# Tuning an antibody Fv against an actinomycete N-acetyltransferase

The target is an N-acetyltransferase from Actinomycetes, or possibly one domain of it. The site covers a turn between two strands, the end of a neighbouring helix with the loop and strand that follow, and the C-terminal region.

Target sequence: MPTEIVDNSTESRFEILVDGRVAGFADYKLLPTKIVFTHTEVLREFEGQGLAGQLVKHALDASRDTGLKVSPLCPYVKRYIERHPDYQDLLSG

Starting Fv: VH: QVQLVQSGAEVKKPGASVKVSCKASGYTLTGAIIHWVRQAPGQGLEWMGRIRHSHGNTKYAPRLQDRVTMTRDTSTSTVYMELSSLRSEDTAVYYCARISFGIGEAYWGQGTTVTVSS VL: DVVMTQSPLSLPVTLGQPASISCKSSQSLVDILGDTELHWFQQRPGQSPRRLIYKVSDRDSGVPDRFSGSGSGTDFTLKISRVEAEDVGVYYCMQVLEFPFTFGQGTRLEIK

This is the structural model for those sequences.
Amino acid sequence: MPTEIVDNSTESRFEILVDGRVAGFADYKLLPTKIVFTHTEVLREFEGQGLAGQLVKHALDASRDTGLKVSPLCPYVKRYIERHPDYQDLLSG
Amino acid sequence: QVQLVQSGAEVKKPGASVKVSCKASGYTLTGAIIHWVRQAPGQGLEWMGRIRHSHGNTKYAPRLQDRVTMTRDTSTSTVYMELSSLRSEDTAVYYCARISFGIGEAYWGQGTTVTVSS
Amino acid sequence: DVVMTQSPLSLPVTLGQPASISCKSSQSLVDILGDTELHWFQQRPGQSPRRLIYKVSDRDSGVPDRFSGSGSGTDFTLKISRVEAEDVGVYYCMQVLEFPFTFGQGTRLEIK
């Protein structure tokens, strides 16, 4: 059913919504030149639907648009970039 | 071809305000962070602040924060810098820039000369 | 504010000779992730600034390999191995560890 991904800047996280409910999120911290992804979670009732991959792809695409470099402290985001080399140009170091 | 094109030179009296525009050509500014840097005649560079074009979020240099306002118009891929209560020491060339601090290109506008004189 | 101090402020150089510009910060420029947020810009006469080097030592695309950056912590150096006529201009170091971003005073490189 309808999914939507939003940047909740008040909570410093990207959220994936399913039928208007938060189904998962990717927490971040902003530094002057970087975005640091610290934690990614999909709620248990929404697991197994590929939502974390959709969420992280959106967050990385949004990061590219901002010109901020990415620091993937979150293991999920780190592995996602390892599996999708087109995002390696975003790494801060 | 990507460019940042700034509005033309301004001559102002002390106490007035100036608003400089910076427009992207060849791409949209969606998501971009645009910095403003000024340079007084014969002097070095001073960072004034920055604006995130998509959200309008700003960060200003503390020395200027009471007098500077940065805004954007998402429909025209344009950002603005307004400096109020002008003084003679505000005479400078004002640059907008998309400054990358890692891999990627940096783009600077051509500069806008603002002269404050009585 | 982080104070950036460049030396020398004026640097006359003979064509073909090396040049070296020092930049010192009032505090370490290493961020919590281990990156050092020190960058170098060149401003040729009558032009907008241009980035030369990011993160201390990484040369920007199209920057000749005669330019190199080095340093750590609070002490940084920009070197030009053999100065050419096109290198005339003012060179600035810039820190972006924390707001407000700050520049050194600039080093004016001239051919003598």

HC and LC mark the antibody's heavy and light chains, each numbered sequentially rather than by an antibody scheme. All structures and binding effects here come from computational prediction, not experiment.

Initially, LC Asp31, Asp35 and Glu37 surround target Lys34, while hydrophobic side chains from both chains cover target Pro32, Thr33 and Leu68. Each design is built on the template, meaning the best design so far.

## 1. LC aspartate 35 to asparagine

Predicted binding is much weaker than for the starting Fv. In CDR-L1, the aspartate lies against target Lys34 and forms a salt bridge with it. Asparagine has a similar shape but no charge, and the variant cannot be placed confidently, suggesting that the charge matters.

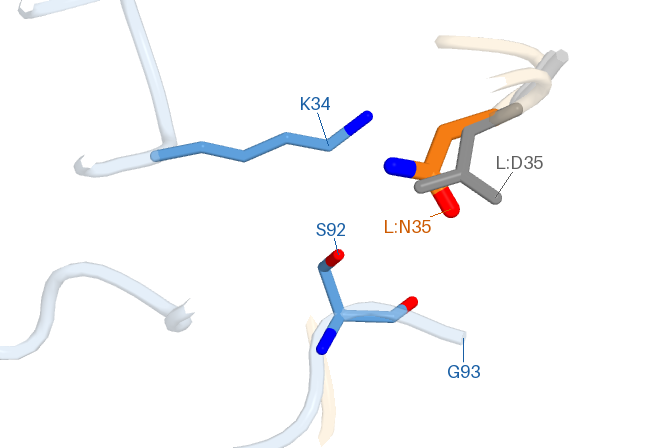
LC aspartate 35 (gray) to asparagine (orange), overlaid on the template's pose, with target Lys34, Ser92 and Gly93 (blue). In every panel, a dashed line is a polar contact in that particular model; the text goes by what most predictions agree on, which may be fewer bonds.

## 2. HC glycine 102 to arginine

This mutation makes predicted binding much stronger. The CDR-H3 glycine only grazes target Lys69. Arginine rests against target Lys69 and Leu90, forms a salt bridge to Asp89 and hydrogen-bonds to that residue's backbone, while its own backbone bonds to that of target Gly67. Its long, charged side chain seems to exploit unused surface.

Nearby contacts rearrange: LC Asp35 gains a salt bridge to target Lys69, for example, while HC Ile103 loses its hydrogen bond there. This design becomes the template.

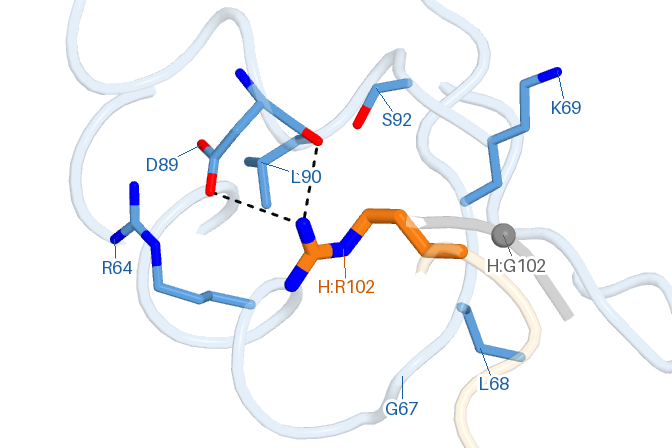
HC glycine 102 to arginine, with target Gly67, Lys69, Asp89 and Leu90.

## 3. LC valine 96 to isoleucine

With isoleucine, predicted binding is much weaker. Both versions of this CDR-L3 residue sit against target Thr33, so the contacts do not explain the drop. There may be little room for an extra carbon.

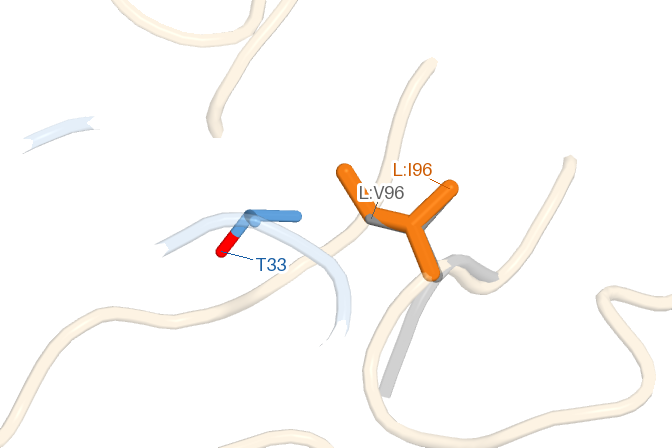
LC valine 96 to isoleucine, beside target Thr33.

## 4. HC arginine 98 to threonine

The result is much weaker predicted binding. At the base of CDR-H3, arginine donates a hydrogen bond to the backbone of target Asp65, whereas threonine makes no lasting contact. HC Arg102 also loses its contacts with target Gly67 and Lys69, so a long, positive side chain at HC 98 may help position the loop.

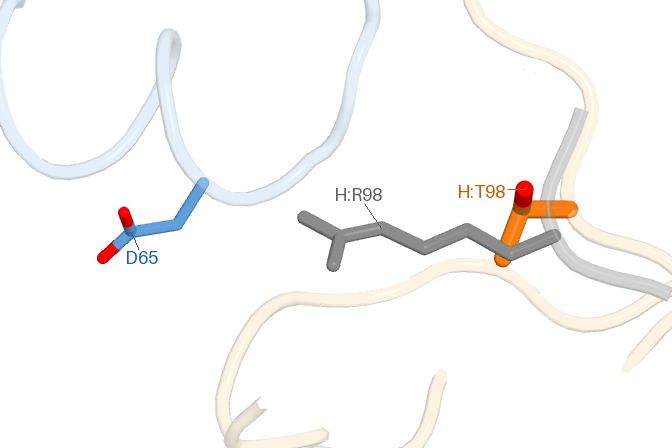
HC arginine 98 to threonine, near target Asp65.

## 5. HC phenylalanine 101 to histidine

Binding is predicted to be much weaker. Histidine preserves this CDR-H3 residue's packing against target Thr33 and its backbone hydrogen bond to Gly67. However, HC Arg102 loses its own bond to that glycine, and LC Lys55 no longer rests on target Gly93. The smaller, more polar ring probably seats the loop less well.

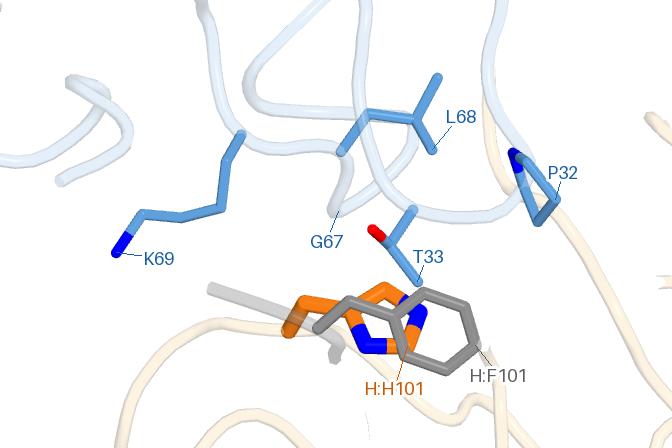
HC phenylalanine 101 to histidine, with target Pro32, Thr33, Gly67 and Leu68.

## 6. HC glycine 31 to threonine and LC leucine 97 to aspartate

Together, these give much weaker predicted binding. The CDR-H1 glycine hardly reaches the target, while threonine adds hydrogen bonds to target Asp65 and the Ala62 backbone. In CDR-L3, leucine and aspartate alike only skim target Pro32. The contacts do not account for the loss, and neither mutation can be blamed separately.

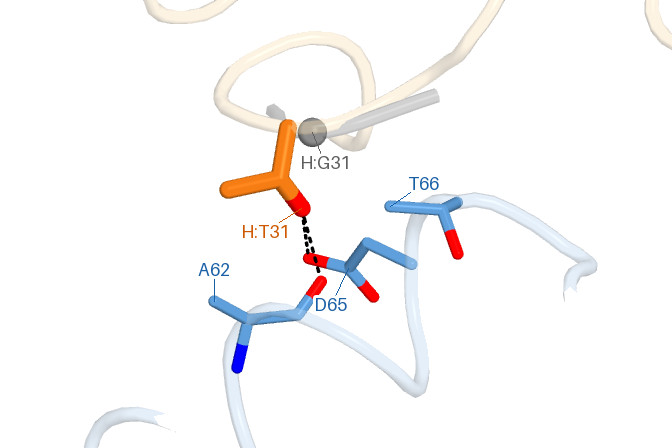
HC glycine 31 to threonine, with target Ala62, Asp65 and Thr66.

## 7. LC valine 96 to asparagine

Predicted binding comes out much weaker. Valine offers target Thr33 a compact hydrophobic surface, and with asparagine no reliable binding arrangement emerges. A plausible reason is the cost of burying an amide without suitable hydrogen-bond partners.

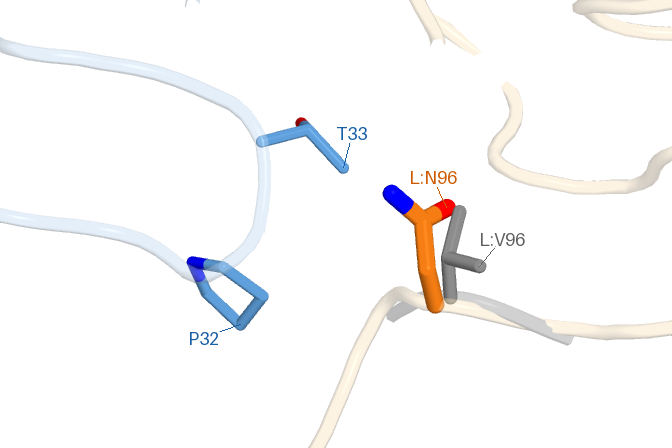
LC valine 96 to asparagine, overlaid on the template's pose, with target Pro32 and Thr33.

## 8. LC leucine 33 to isoleucine

This design has weaker predicted binding. The CDR-L1 leucine leans on target Lys34, and isoleucine touches Val36 and Ser71 as well. Meanwhile, LC Lys55 loses its hydrogen bond to the backbone of target Gly93. Branching nearer the backbone may shift the light chain's fit enough to outweigh the added contacts.

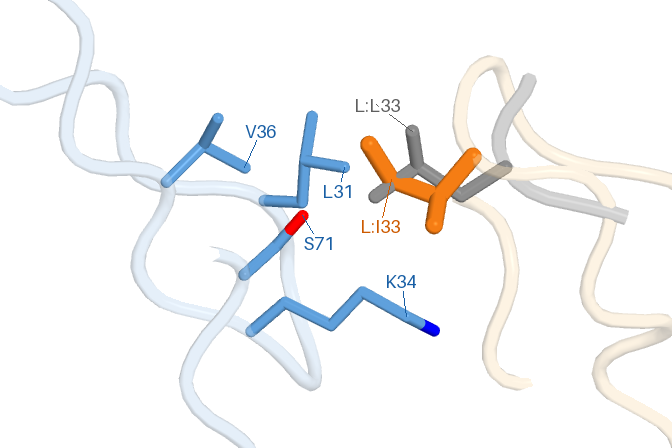
LC leucine 33 to isoleucine, with target Leu31, Lys34, Val36 and Ser71.

## 9. HC arginine 102 to glutamine and LC aspartate 35 to serine

For this pair, predicted binding is much weaker. In the template, the arginine pairs with target Asp89 and the aspartate with target Lys34 and Lys69. Neutral replacements cannot make those salt bridges, and the modelled complex becomes uncertain. Lost charge pairing is the likely cause, though each mutation's share is unknown.

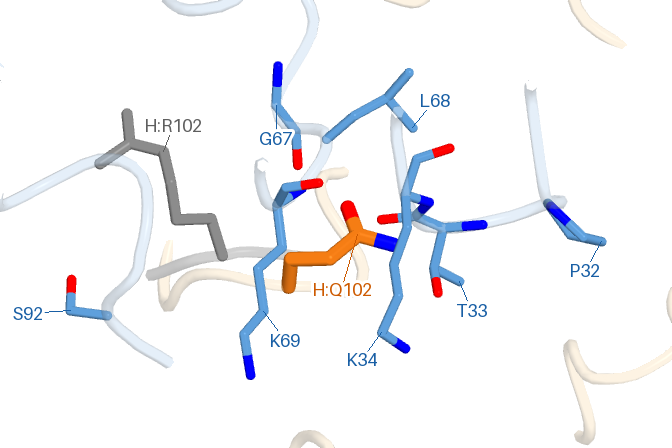
HC arginine 102 to glutamine, overlaid on the template's pose, with target Gly67, Leu68, Lys69 and Ser92.

## 10. HC arginine 98 to glutamine and LC aspartate 35 to asparagine

Much weaker binding is predicted. Amides replace both the arginine that bonds to target Asp65's backbone and the aspartate that bridges target Lys34 and Lys69, leaving no trustworthy placement. The LC mutation was damaging alone in design 1, so this says little about the glutamine.

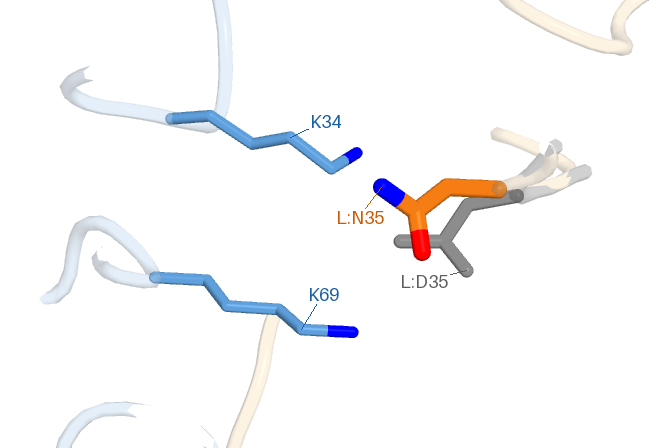
LC aspartate 35 to asparagine, overlaid on the template's pose, with target Lys34 and Lys69.

## 11. HC glycine 31 to asparagine and HC asparagine 57 to glutamine

Predicted binding is stronger with this pair. HC Asn31 settles against Ala62 in the target helix, which glycine scarcely reached. In CDR-H2, glutamine gives up the old hydrogen bond to target Ser9 and merely brushes it. The helix contact may supply the gain, but neither mutation is tested alone. Both enter the template.

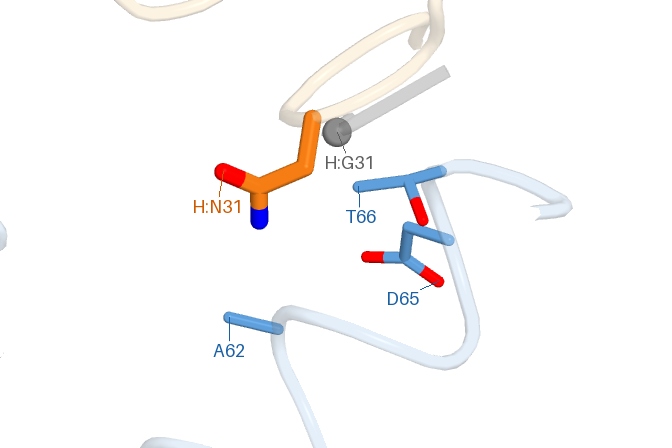
HC glycine 31 to asparagine, with target Ala62, Asp65 and Thr66.

## 12. HC arginine 52 to phenylalanine

Phenylalanine gives stronger predicted binding. This CDR-H2 position trades a salt bridge with target Asp7 for packing against target Leu30, and HC Asn31 gains a hydrogen bond to target Asp65. Covering a hydrophobic patch may be worth more here than an ion pair that must compete with water. The mutation is carried forward.

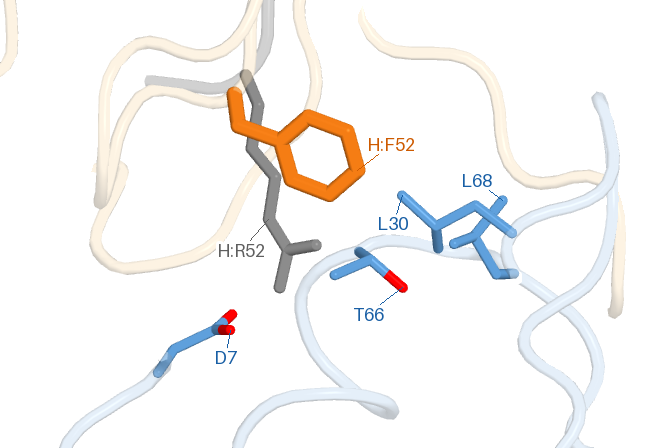
HC arginine 52 to phenylalanine, with target Asp7, Leu30, Thr66 and Leu68.

## 13. LC isoleucine 32 to glutamate

Predicted binding is essentially unchanged. The CDR-L1 isoleucine rests on target Leu31, while glutamate makes only glancing contact. That packing appears dispensable, or else its loss is offset. The template keeps isoleucine.

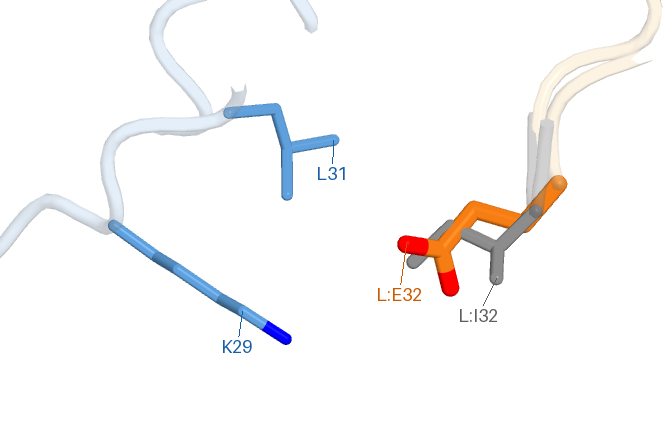
LC isoleucine 32 to glutamate, with target Lys29 and Leu31.

## 14. HC arginine 98 to lysine and LC leucine 97 to phenylalanine

These mutations leave predicted binding about the same. Lysine lacks arginine's hydrogen bond to target Asp65, and HC Thr30 loses its bond there too. LC 97 stays at the fringe of target Pro32. Set beside design 4, this hints that length and charge at HC 98 matter more than the hydrogen bond, although phenylalanine could be compensating. Neither mutation is kept.

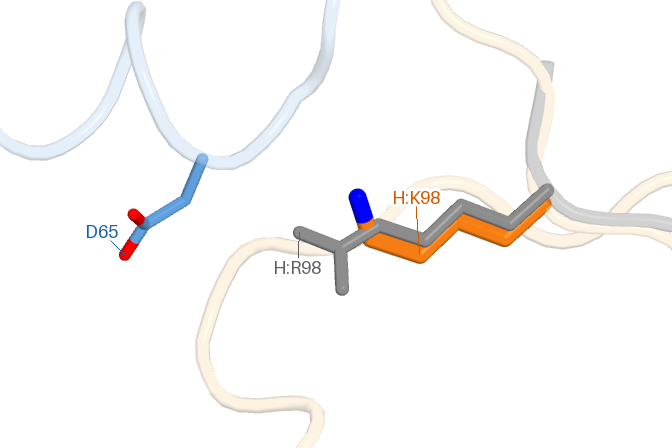
HC arginine 98 to lysine, near target Asp65.

## 15. LC valine 96 to leucine

Here predicted binding is weaker. Leucine still meets target Thr33, and some packing is gained elsewhere, but HC Arg102 loses contact with target Gly67 and Lys69, and HC Thr30 loses its bond to target Asp65. The added bulk may nudge the target out of its favored position.

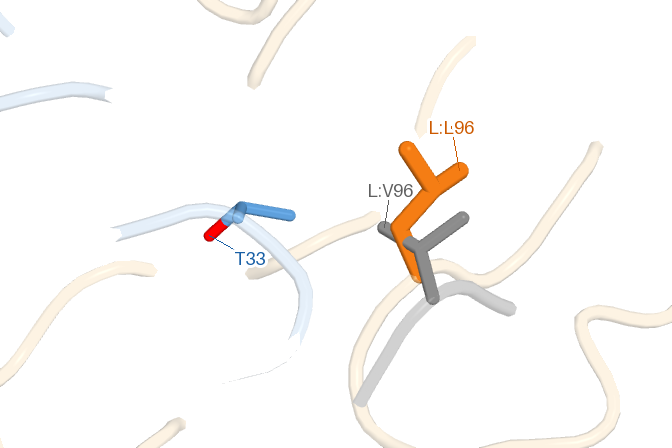
LC valine 96 to leucine, beside target Thr33.

## 16. HC glutamine 57 to aspartate

Predicted binding holds roughly steady. Glutamine lightly touches target Ser9 and Leu30, and aspartate only Ser9, consistent with a tolerant position at the rim. The template retains glutamine.

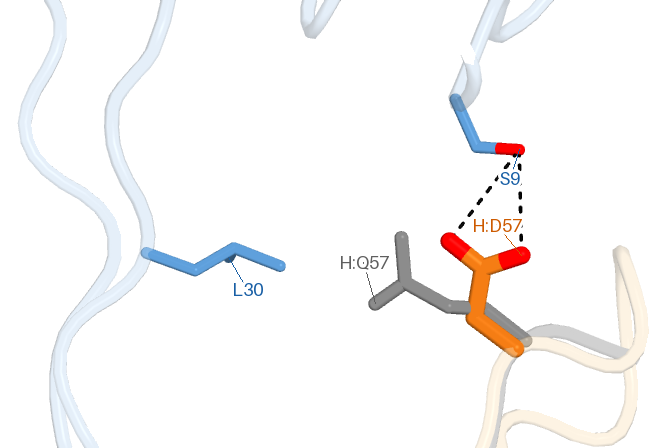
HC glutamine 57 to aspartate, with target Ser9 and Leu30.

## The best design and what this target wants

Design 12 is the best overall, with much stronger predicted binding than the start. Its mutations leave Asn31, Phe52, Gln57 and Arg102 in the HC.

Final Fv: VH: QVQLVQSGAEVKKPGASVKVSCKASGYTLTNAIIHWVRQAPGQGLEWMGRIFHSHGQTKYAPRLQDRVTMTRDTSTSTVYMELSSLRSEDTAVYYCARISFRIGEAYWGQGTTVTVSS VL: DVVMTQSPLSLPVTLGQPASISCKSSQSLVDILGDTELHWFQQRPGQSPRRLIYKVSDRDSGVPDRFSGSGSGTDFTLKISRVEAEDVGVYYCMQVLEFPFTFGQGTRLEIK

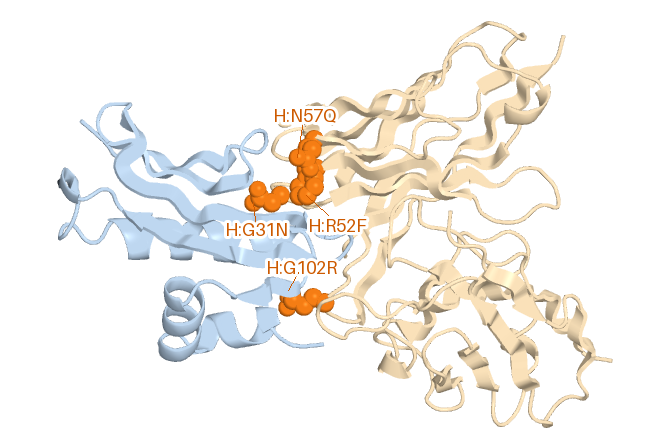
The final complex, with the target pale blue, the binder pale orange and side chains that differ from the start as orange spheres.

The predictions favor matched charges: an acidic cluster of LC Asp31, Asp35 and Glu37 around target Lys34, with LC Asp35 also reaching target Lys69, and arginine at HC 102 to engage target Asp89. They also appear to favor a long, positive residue at HC 98.

For packing, they favor compact valine at LC 96 and phenylalanine at HC 101 against target Thr33, leucine at LC 33 against target Lys34, and phenylalanine at HC 52 against target Leu30. HC Asn31 seems to suit the target helix, though it is supported only as part of a pair. LC 32 and HC 57 look more forgiving.

The predictions argue against neutralizing LC Asp35, shortening HC 98 to threonine, putting histidine at HC 101, or making LC 96 larger or polar.